# Design review: a minibinder for the PA2169 family four-helix-bundle protein

The starting design is a 91-residue minibinder that lays its second and third helices against a bacterial four-helix-bundle protein of the PA2169 family. All structures and effects on binding described here are computed predictions, not measurements.

Target sequence: MDNDNAVSVLNNLIETCKDGELGFKTAAEGLTNPALKAKFLEYASQRAEFARALQGEVRSLGADPEKSGSVSGTLHRGWLDVKSAVTGRNDHAILAEAERGEDVAKAAYESAVKETLPASTSTLIQQQAVKVRAAHDHVRDARDREKTTTH

Starting design: EKRFKFNVEKQTPESLKRLVELVSENVEGYGYHLYKIYDRYLEEIEDEKDEEKAFKIKERYVRMLEFFFDEIYENSEEFRKIKKEVEKIIQ

The predicted pose of the binder on its target:
């Protein structure tokens, strides 16, 4: 069992989740649709919970989770253009940037579930991957709905 | 849509850099994410001396790029226009 590989996989997902948390919070600030705003705050909270669980798994494998993930976690490291979209208060633009960030999250989890990992690590990642895919699909669908209402 | 299939053994830090540059220059909105993946790969292999471990690290990042390219392909006409150029690098 190669714990170094598992820790590397977990560190990538921790960074992905921290970027997502910040991105969803920032996007929610600019969204005008109150249902979307509430949902994005829910997703931000979900990503914070995911990051904490993954850090716990790093610790259980004997590594230091305080050294995992991004040290800065700023918008330019995660969803680089979300801050610009938020300034414009265009819900479609905000959703488009969120969808691009969630493409990264979906790809990161899809790659991670293919790794040979300890059973507890694999189970945690698979459970989170289901929720990440659901969030990705919801954001994409919302983006497409807002595109059709921009007339 | 077909998944992109990378020849993992052929890939080097140089070929992956060229790939990230090609896509970032032609497809708006993904450059930050592509360079972040590449930089993480470089950081992880920097001090790795075990060839088997180094290959597993490369395989993991290549697989992540494979999934990410499928998402970009689904969302970007500009990426679809450069598909053949991408395929020449990844073979």
């Amino acid at each position: 069992m190669d714990n170094d590989n598992a820790v590397s996989v977990l560190n990538n997902l921790i960074e992905t989740c921290k970027d997502g948390e910040l991105g969803f919070k920032t996007a929610a600030e600019g969204l005008t649709n109150p249902a979307l705003k509430a949902k994005f705050l829910e997703y931000a909270s979900q990503r914070a919970e995911f990051a904490r669980a993954l850090q716990g798994e790093v610790r259980s494998l004997g590594a230091d989770p305080e050294k995992s993930g991004s040290v800065s976690g700023t918008l330019h490291r995660g969803w680089l253009d979300v801050k610009s979209a938020v300034t414009g208060r265009n819900d479609h633009a905000i959703l488009a940037e969120a969808e691009r960030g969630e493409d990264v999250a979906k790809a990161a989890y899809e790659s991670a579930v293919k790794e040979t990992l300890p059973a507890s690590t694999s189970t945690l990642i698979q459970q989170q991957a289901v929720k990440v895919r659901a969030a990705h699909d919801h954001v994409r669908d919302a983006r497409d709905r807002e595109k059709t209402t921009t007339h | 849509e077909k998944r992109f299939k990378f020849n993992v053994e052929k890939q080097t830090p140089e070929s992956l850099k060229r790939l990230v540059e090609l896509v970032s220059e032609n497809v708006e909105g993904y450059g930050y994410h592509l360079y972040k993946i590449y930089d993480r790969y470089l950081e992880e292999i920097e001090d790795e001396k075990d060839e088997e471990k180094a290959f597993k690290i490369k395989e993991r990042y290549v697989r992540m790029l494979e999934f990410f390219f499928d998402e970009i392909y689904e969302n970007s006409e500009e990426f679809r226009k450069i598909k053949k150029e991408v395929e020449k690098i990844i073979q």

On binder helix 2, Y30, Y32 and H33 meet target H76, R77, R100, D103 and V104, while K36 and R40 pair with the target's acidic E15/D19 patch. On helix 3, M64, F67 and F68 cover the target helix from D103 to K114, flanked by polar contacts.

## Trial 1: E66→K and F67→N

Against the target, the E66→K, F67→N variant is predicted to perform worse than the starting design. Binder E66 has no steady contact, whereas F67 lies across target A107, E110, S111 and K114. The variant cannot be placed reliably. Losing the ring is the likelier cause, though the mutations are not separated.

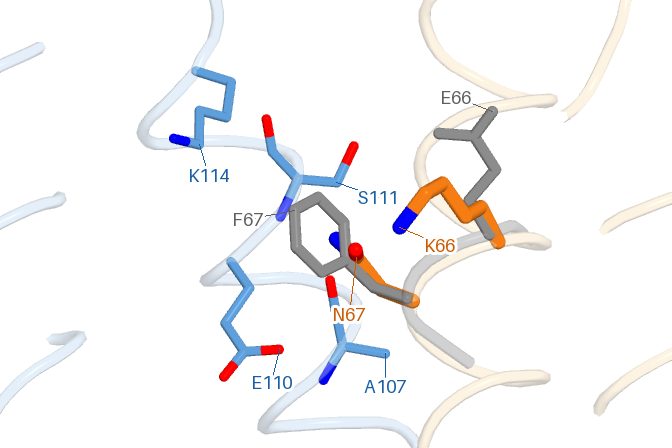
F67→N and E66→K overlaid on the earlier pose near target A107, E110, S111 and K114, with old side chains gray, new ones orange and target residues blue. The close-ups each come from a single predicted structure, whose polar contacts are dashed; the text goes by what most predictions agree on, which may be fewer bonds.

## Trial 2: Y30→D and E71→H

On this prediction, Y30→D with E71→H would make binding weaker. Binder Y30 rests on target R100 and hydrogen-bonds to D103, while binder E71 forms a salt bridge with target K106. No clear pose emerges, and either mutation could be responsible.

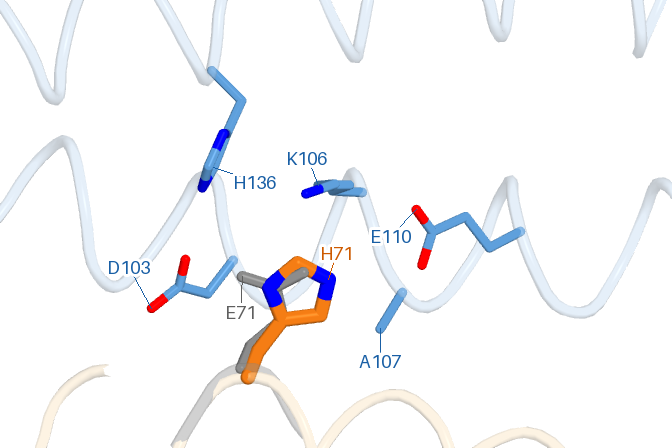
E71→H overlaid on the earlier pose near target D103, K106 and E110.

## Trial 3: F67→D

With F67→D, the binder is expected to hold the target less strongly. Its placement is uncertain, but aspartate probably covers little of target A107 and brings a negative charge close to E110.

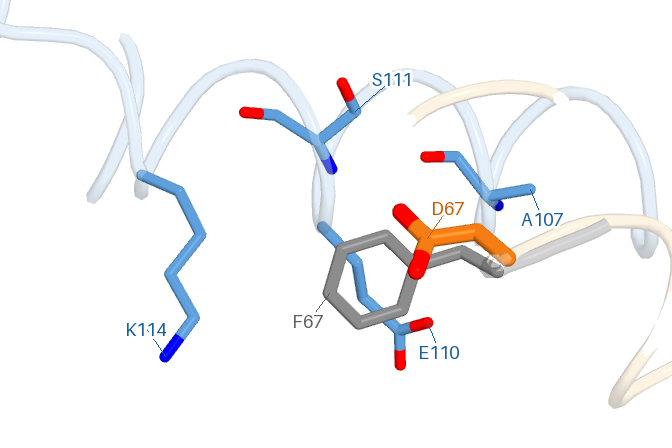
F67→D overlaid on the earlier pose near target A107, E110, S111 and K114.

## Trial 4: R60→W

The R60→W variant is predicted to perform worse than the current lead, still the starting design. On helix 3, R60 hydrogen-bonds to target N5 and S8 and leans on E115. A bulky indole may fit this polar site poorly, although there is no dependable pose to confirm it.

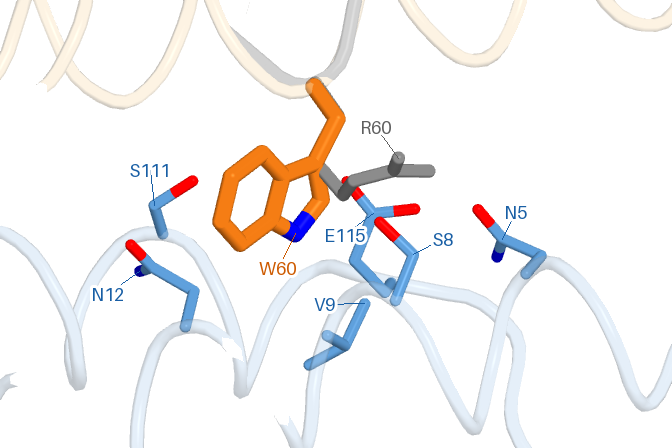
R60→W overlaid on the earlier pose near target N5, S8 and E115.

## Trial 5: R40→S and E71→T

As modelled, R40→S with E71→T would weaken binding. The original residues form salt bridges with target E15 and K106, respectively, which short neutral side chains cannot replace. The binding mode is unresolved, as is each mutation's share of the loss.

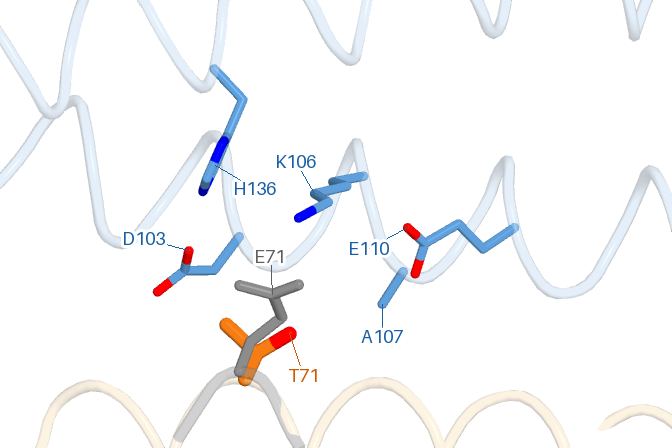
E71→T overlaid on the earlier pose near target D103, K106 and E110.

## Trial 6: F68→L

With F68→L, the binder is predicted to bind far more strongly. Leucine sits against target D103 and V104, as phenylalanine does. Elsewhere, binder Y30, R63 and M64 gain packing against target D103, S111 and A107, respectively, while binder R60 loses its hydrogen bond to target S8. The smaller side chain may let both helices settle more snugly. This variant becomes the current lead.

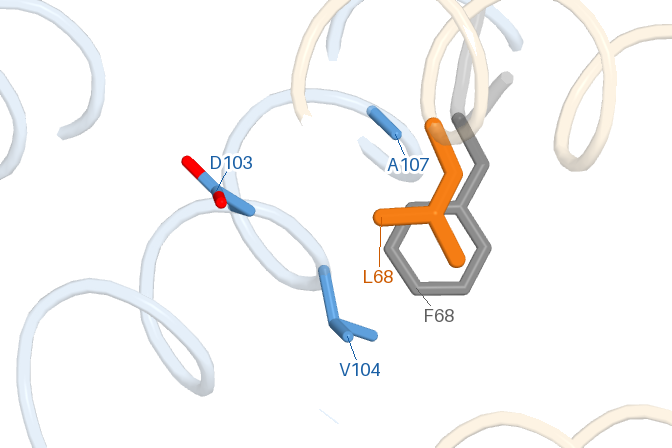
F68→L beside target D103, V104 and A107.

## Trial 7: H33→V

The H33→V variant is predicted to perform far worse than the current lead. There, H33 on helix 2 touches target W79 and V104. Nonpolar, β-branched valine may suit the site or the helix poorly, but the variant's position is too uncertain to tell.

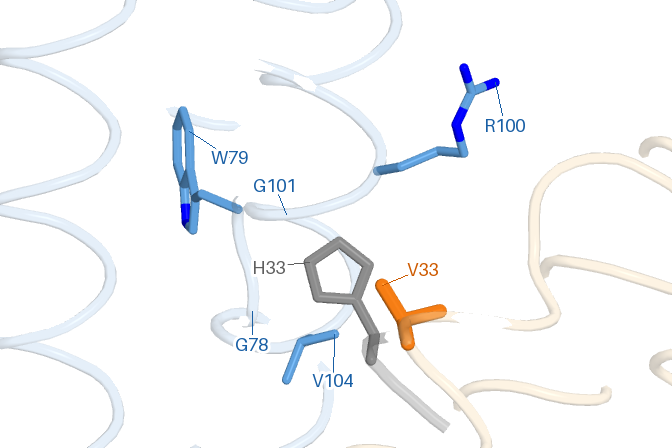
H33→V beside target W79, R100 and V104.

## Trial 8: E71→R

On this prediction, E71→R would make binding weaker. In the current lead, E71 pairs with target K106 and hydrogen-bonds to H136, but sits near acidic E99, D103 and E110. Arginine bridges to target E99 and D103, yet approaches positive K106 and R140, and binder N75 loses its hydrogen bond to target R143. On this patch of mixed charge, reversal seems to trade one repulsion for another.

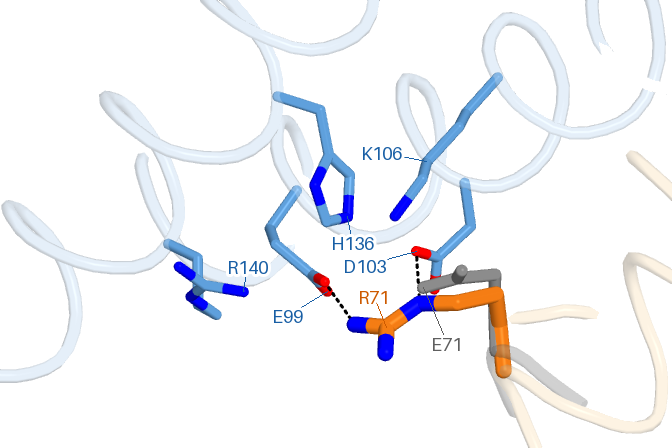
E71→R beside target E99, D103, K106 and R140.

## Trial 9: G29→M and N75→H

With G29→M and N75→H, the binder is expected to bind far less strongly. Methionine replaces the backbone hydrogen bond from binder loop residue G29 to target R100 with packing. Binder N75 hydrogen-bonds to target E99, D103 and R143, whereas histidine only grazes that area. Binder R60 regains its bond to target S8, apparently too little to compensate.

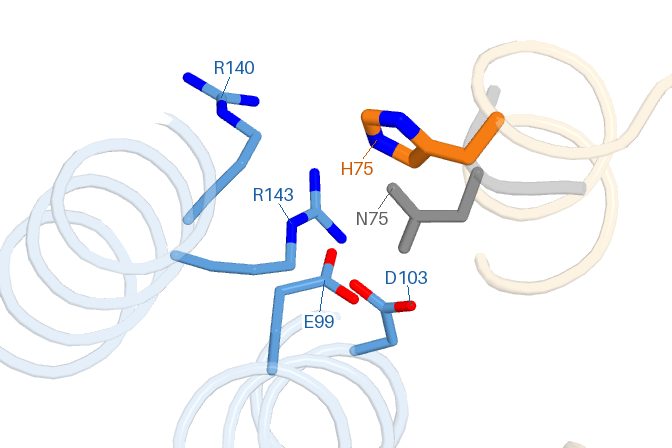
N75→H beside target E99, D103, R140 and R143.

## Trial 10: H33→S

The H33→S variant is predicted to perform on par with the current lead and is not carried forward. Serine keeps contact with target V104 but not W79, and binder Y32 loses its hydrogen bond to the target G78 backbone. The ring appears dispensable. Given the valine result, polarity or the absence of β-branching may matter more.

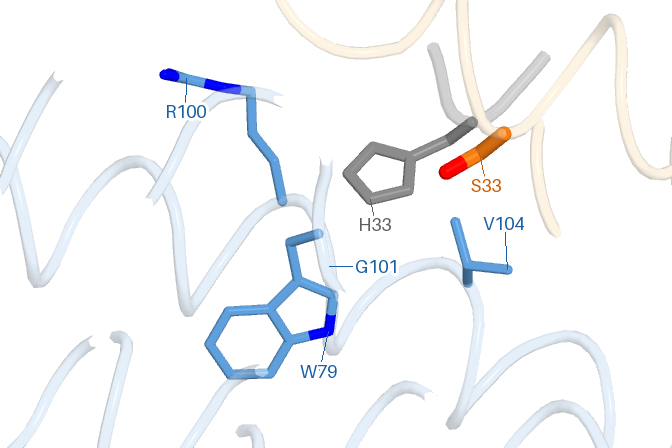
H33→S beside target W79, R100 and V104.

## Trial 11: K36→F and E71→W

As modelled, K36→F with E71→W would make binding much weaker. Large aromatics replace the residues that form salt bridges with target D19 and K106, and no trustworthy pose results. Lost charge pairing or added bulk at either site could explain it.

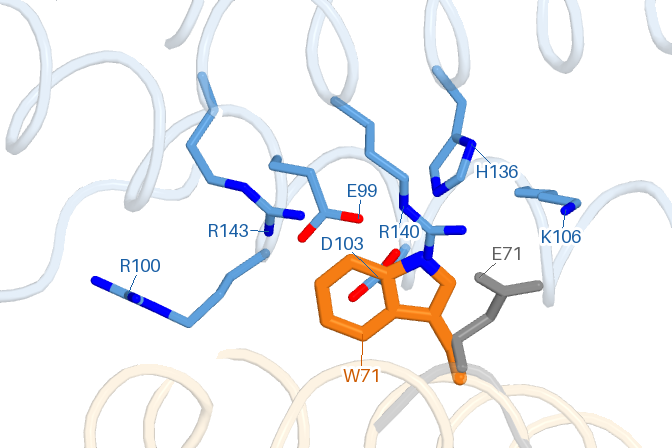
E71→W overlaid on the earlier pose near target E99, D103, K106 and H136.

## Trial 12: F67→R

With F67→R, the binder is predicted to bind far less strongly. Arginine could in principle pair with target E110, but the variant finds no well-defined placement. The surface around target A107 and S111 seems to prefer a flat, nonpolar partner.

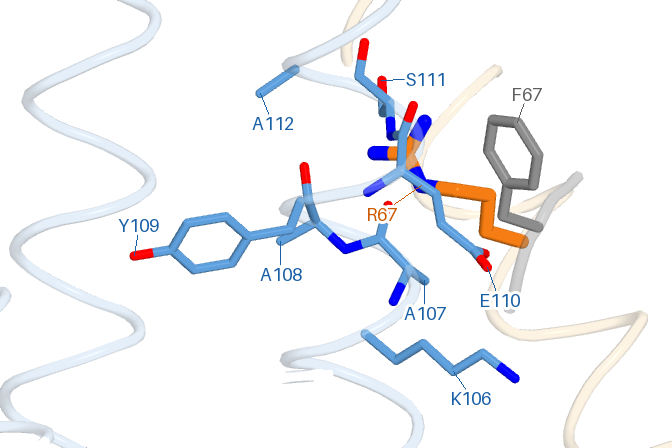
F67→R overlaid on the earlier pose near target A107, E110 and S111.

## Trial 13: Y30→R and F67→R

The Y30→R, F67→R variant is predicted to perform far worse than the current lead. It removes the tyrosine that contacts target R100 and D103 along with the ring over A107, and its pose is unreliable. Because F67→R is very costly alone, the effect of Y30→R remains unknown.

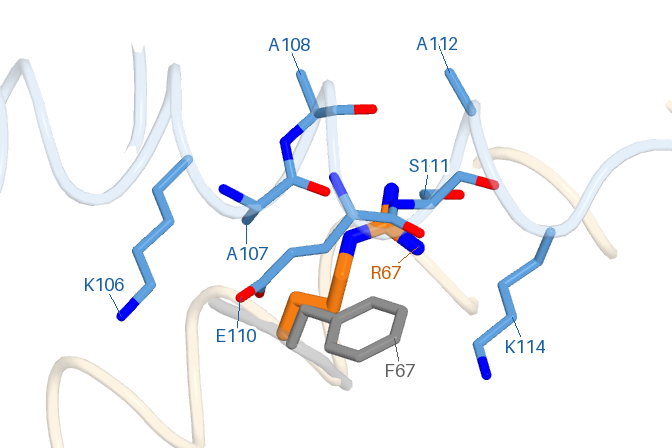
F67→R overlaid on the earlier pose near target A107, E110, S111 and K114.

## Trial 14: Y32→H and F67→Q

On this prediction, Y32→H with F67→Q would weaken binding greatly. Binder Y32 hydrogen-bonds to the backbone of target loop residue G78, and the uncertain pose leaves open whether histidine can too. The loss fits the other polar replacements of binder F67, though Y32→H may contribute.

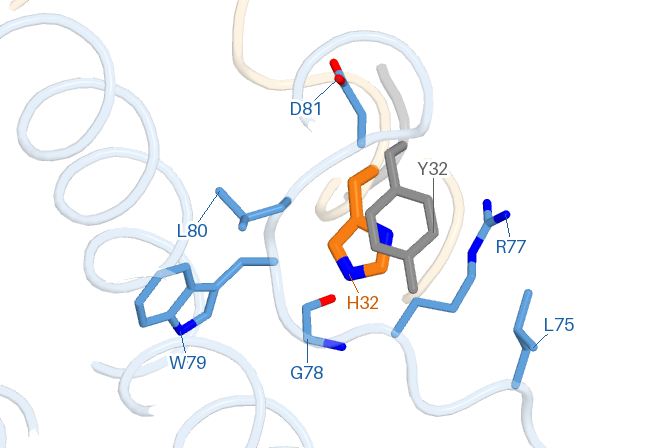
Y32→H overlaid on the earlier pose near target R77, G78 and W79.

## Trial 15: E71→L and N75→K

With E71→L and N75→K, the binder is expected to bind more strongly. Leucine gives up the links to target K106 and H136, but stays against D103 without bringing a like charge. One helical turn along, lysine replaces asparagine's hydrogen bonds with salt bridges to target E99 and D103. Binder Y30 loses its packing against target D103. Better charge matching plausibly explains the gain, though neither mutation is tested alone. Both join F68→L in the current lead.

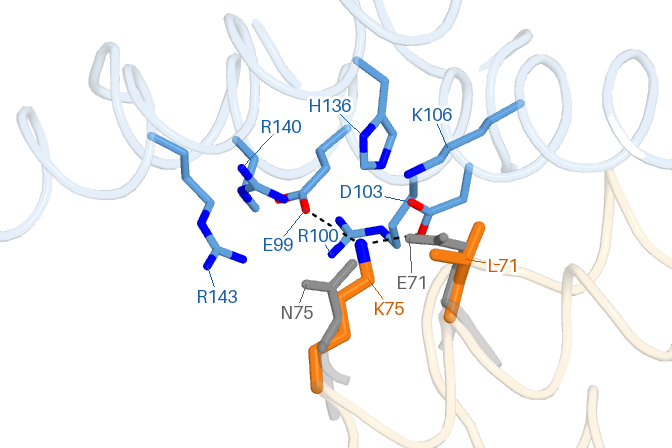
E71→L and N75→K beside target E99, D103, K106 and R143.

## Trial 16: R60→P

The R60→P variant is predicted to perform far worse than the current lead. There, R60 contacts target V9 and E115 and makes a backbone hydrogen bond with S111. Proline lacks that reach and probably distorts helix 3, although the complex cannot be modelled with confidence.

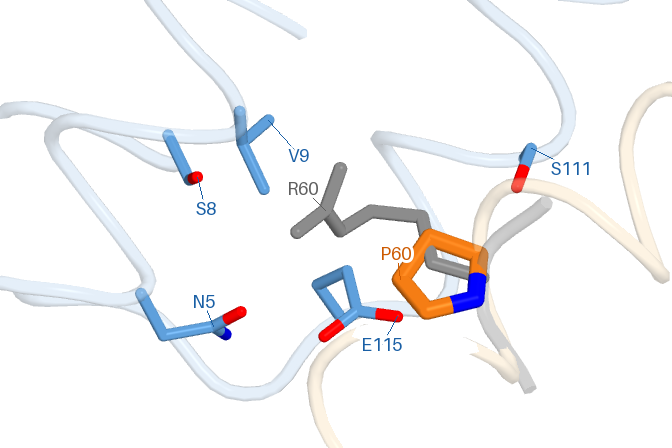
R60→P overlaid on the earlier pose near target V9, S111 and E115.

## Trial 17: G29→D

As modelled, G29→D would make binding weaker. Glycine only brushes target R100, while aspartate lies against it and forms a salt bridge, so the contacts do not explain the loss. The binder loop may need glycine's backbone freedom.

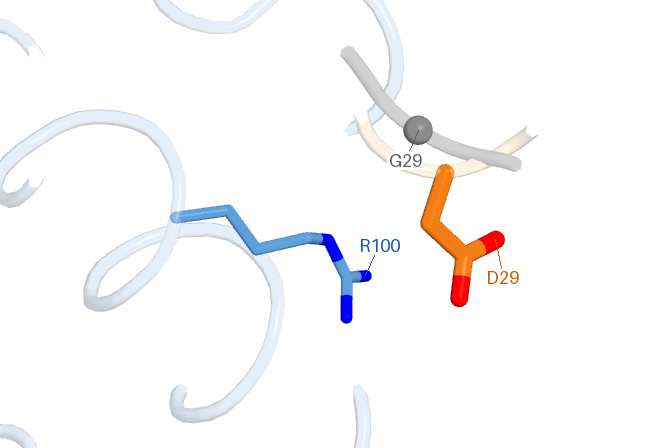
G29→D beside target R100.

## Final design: F68→L, E71→L and N75→K

The best design is the trial 15 variant, predicted to bind far more strongly than the start and modelled with a confident interface.

Final sequence: EKRFKFNVEKQTPESLKRLVELVSENVEGYGYHLYKIYDRYLEEIEDEKDEEKAFKIKERYVRMLEFLFDLIYEKSEEFRKIKKEVEKIIQ

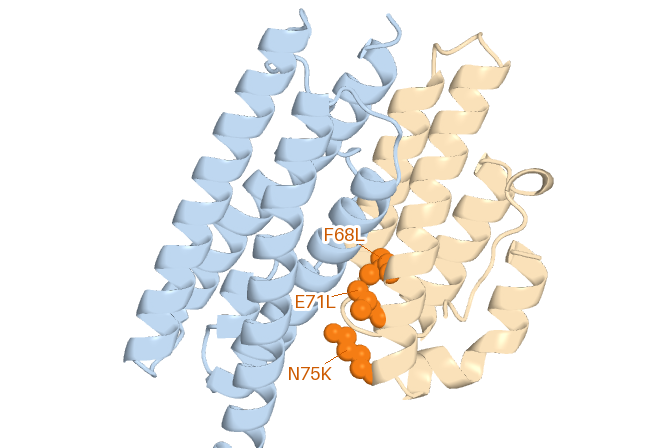
The final complex, with the target pale blue, the binder pale orange and the side chains changed by F68→L, E71→L and N75→K as orange spheres.

## What the target wants

The predictions favor a nonpolar strip of binder M64, F67, L68 and L71 over the target helix from D103 to S111. They prefer leucine to phenylalanine at binder position 68, and phenylalanine to every polar or charged replacement tried at 67. Near target E99 and D103, the favored pair is a neutral leucine at binder position 71 and lysine at 75.

Around that strip, the best design keeps binder G29 in the loop, aromatic Y30 and Y32, positive K36 and R40 facing the target's acidic patch, and R60 on helix 3. The evidence for Y30, Y32, K36 and R40 comes only from contacts and paired mutations. Binder position 33 accepts histidine or serine.

The predictions argue against valine at binder position 33, tryptophan or proline at 60, and adding charge merely to gain a salt bridge: E71→R and G29→D both make new ones, yet both are predicted to weaken binding.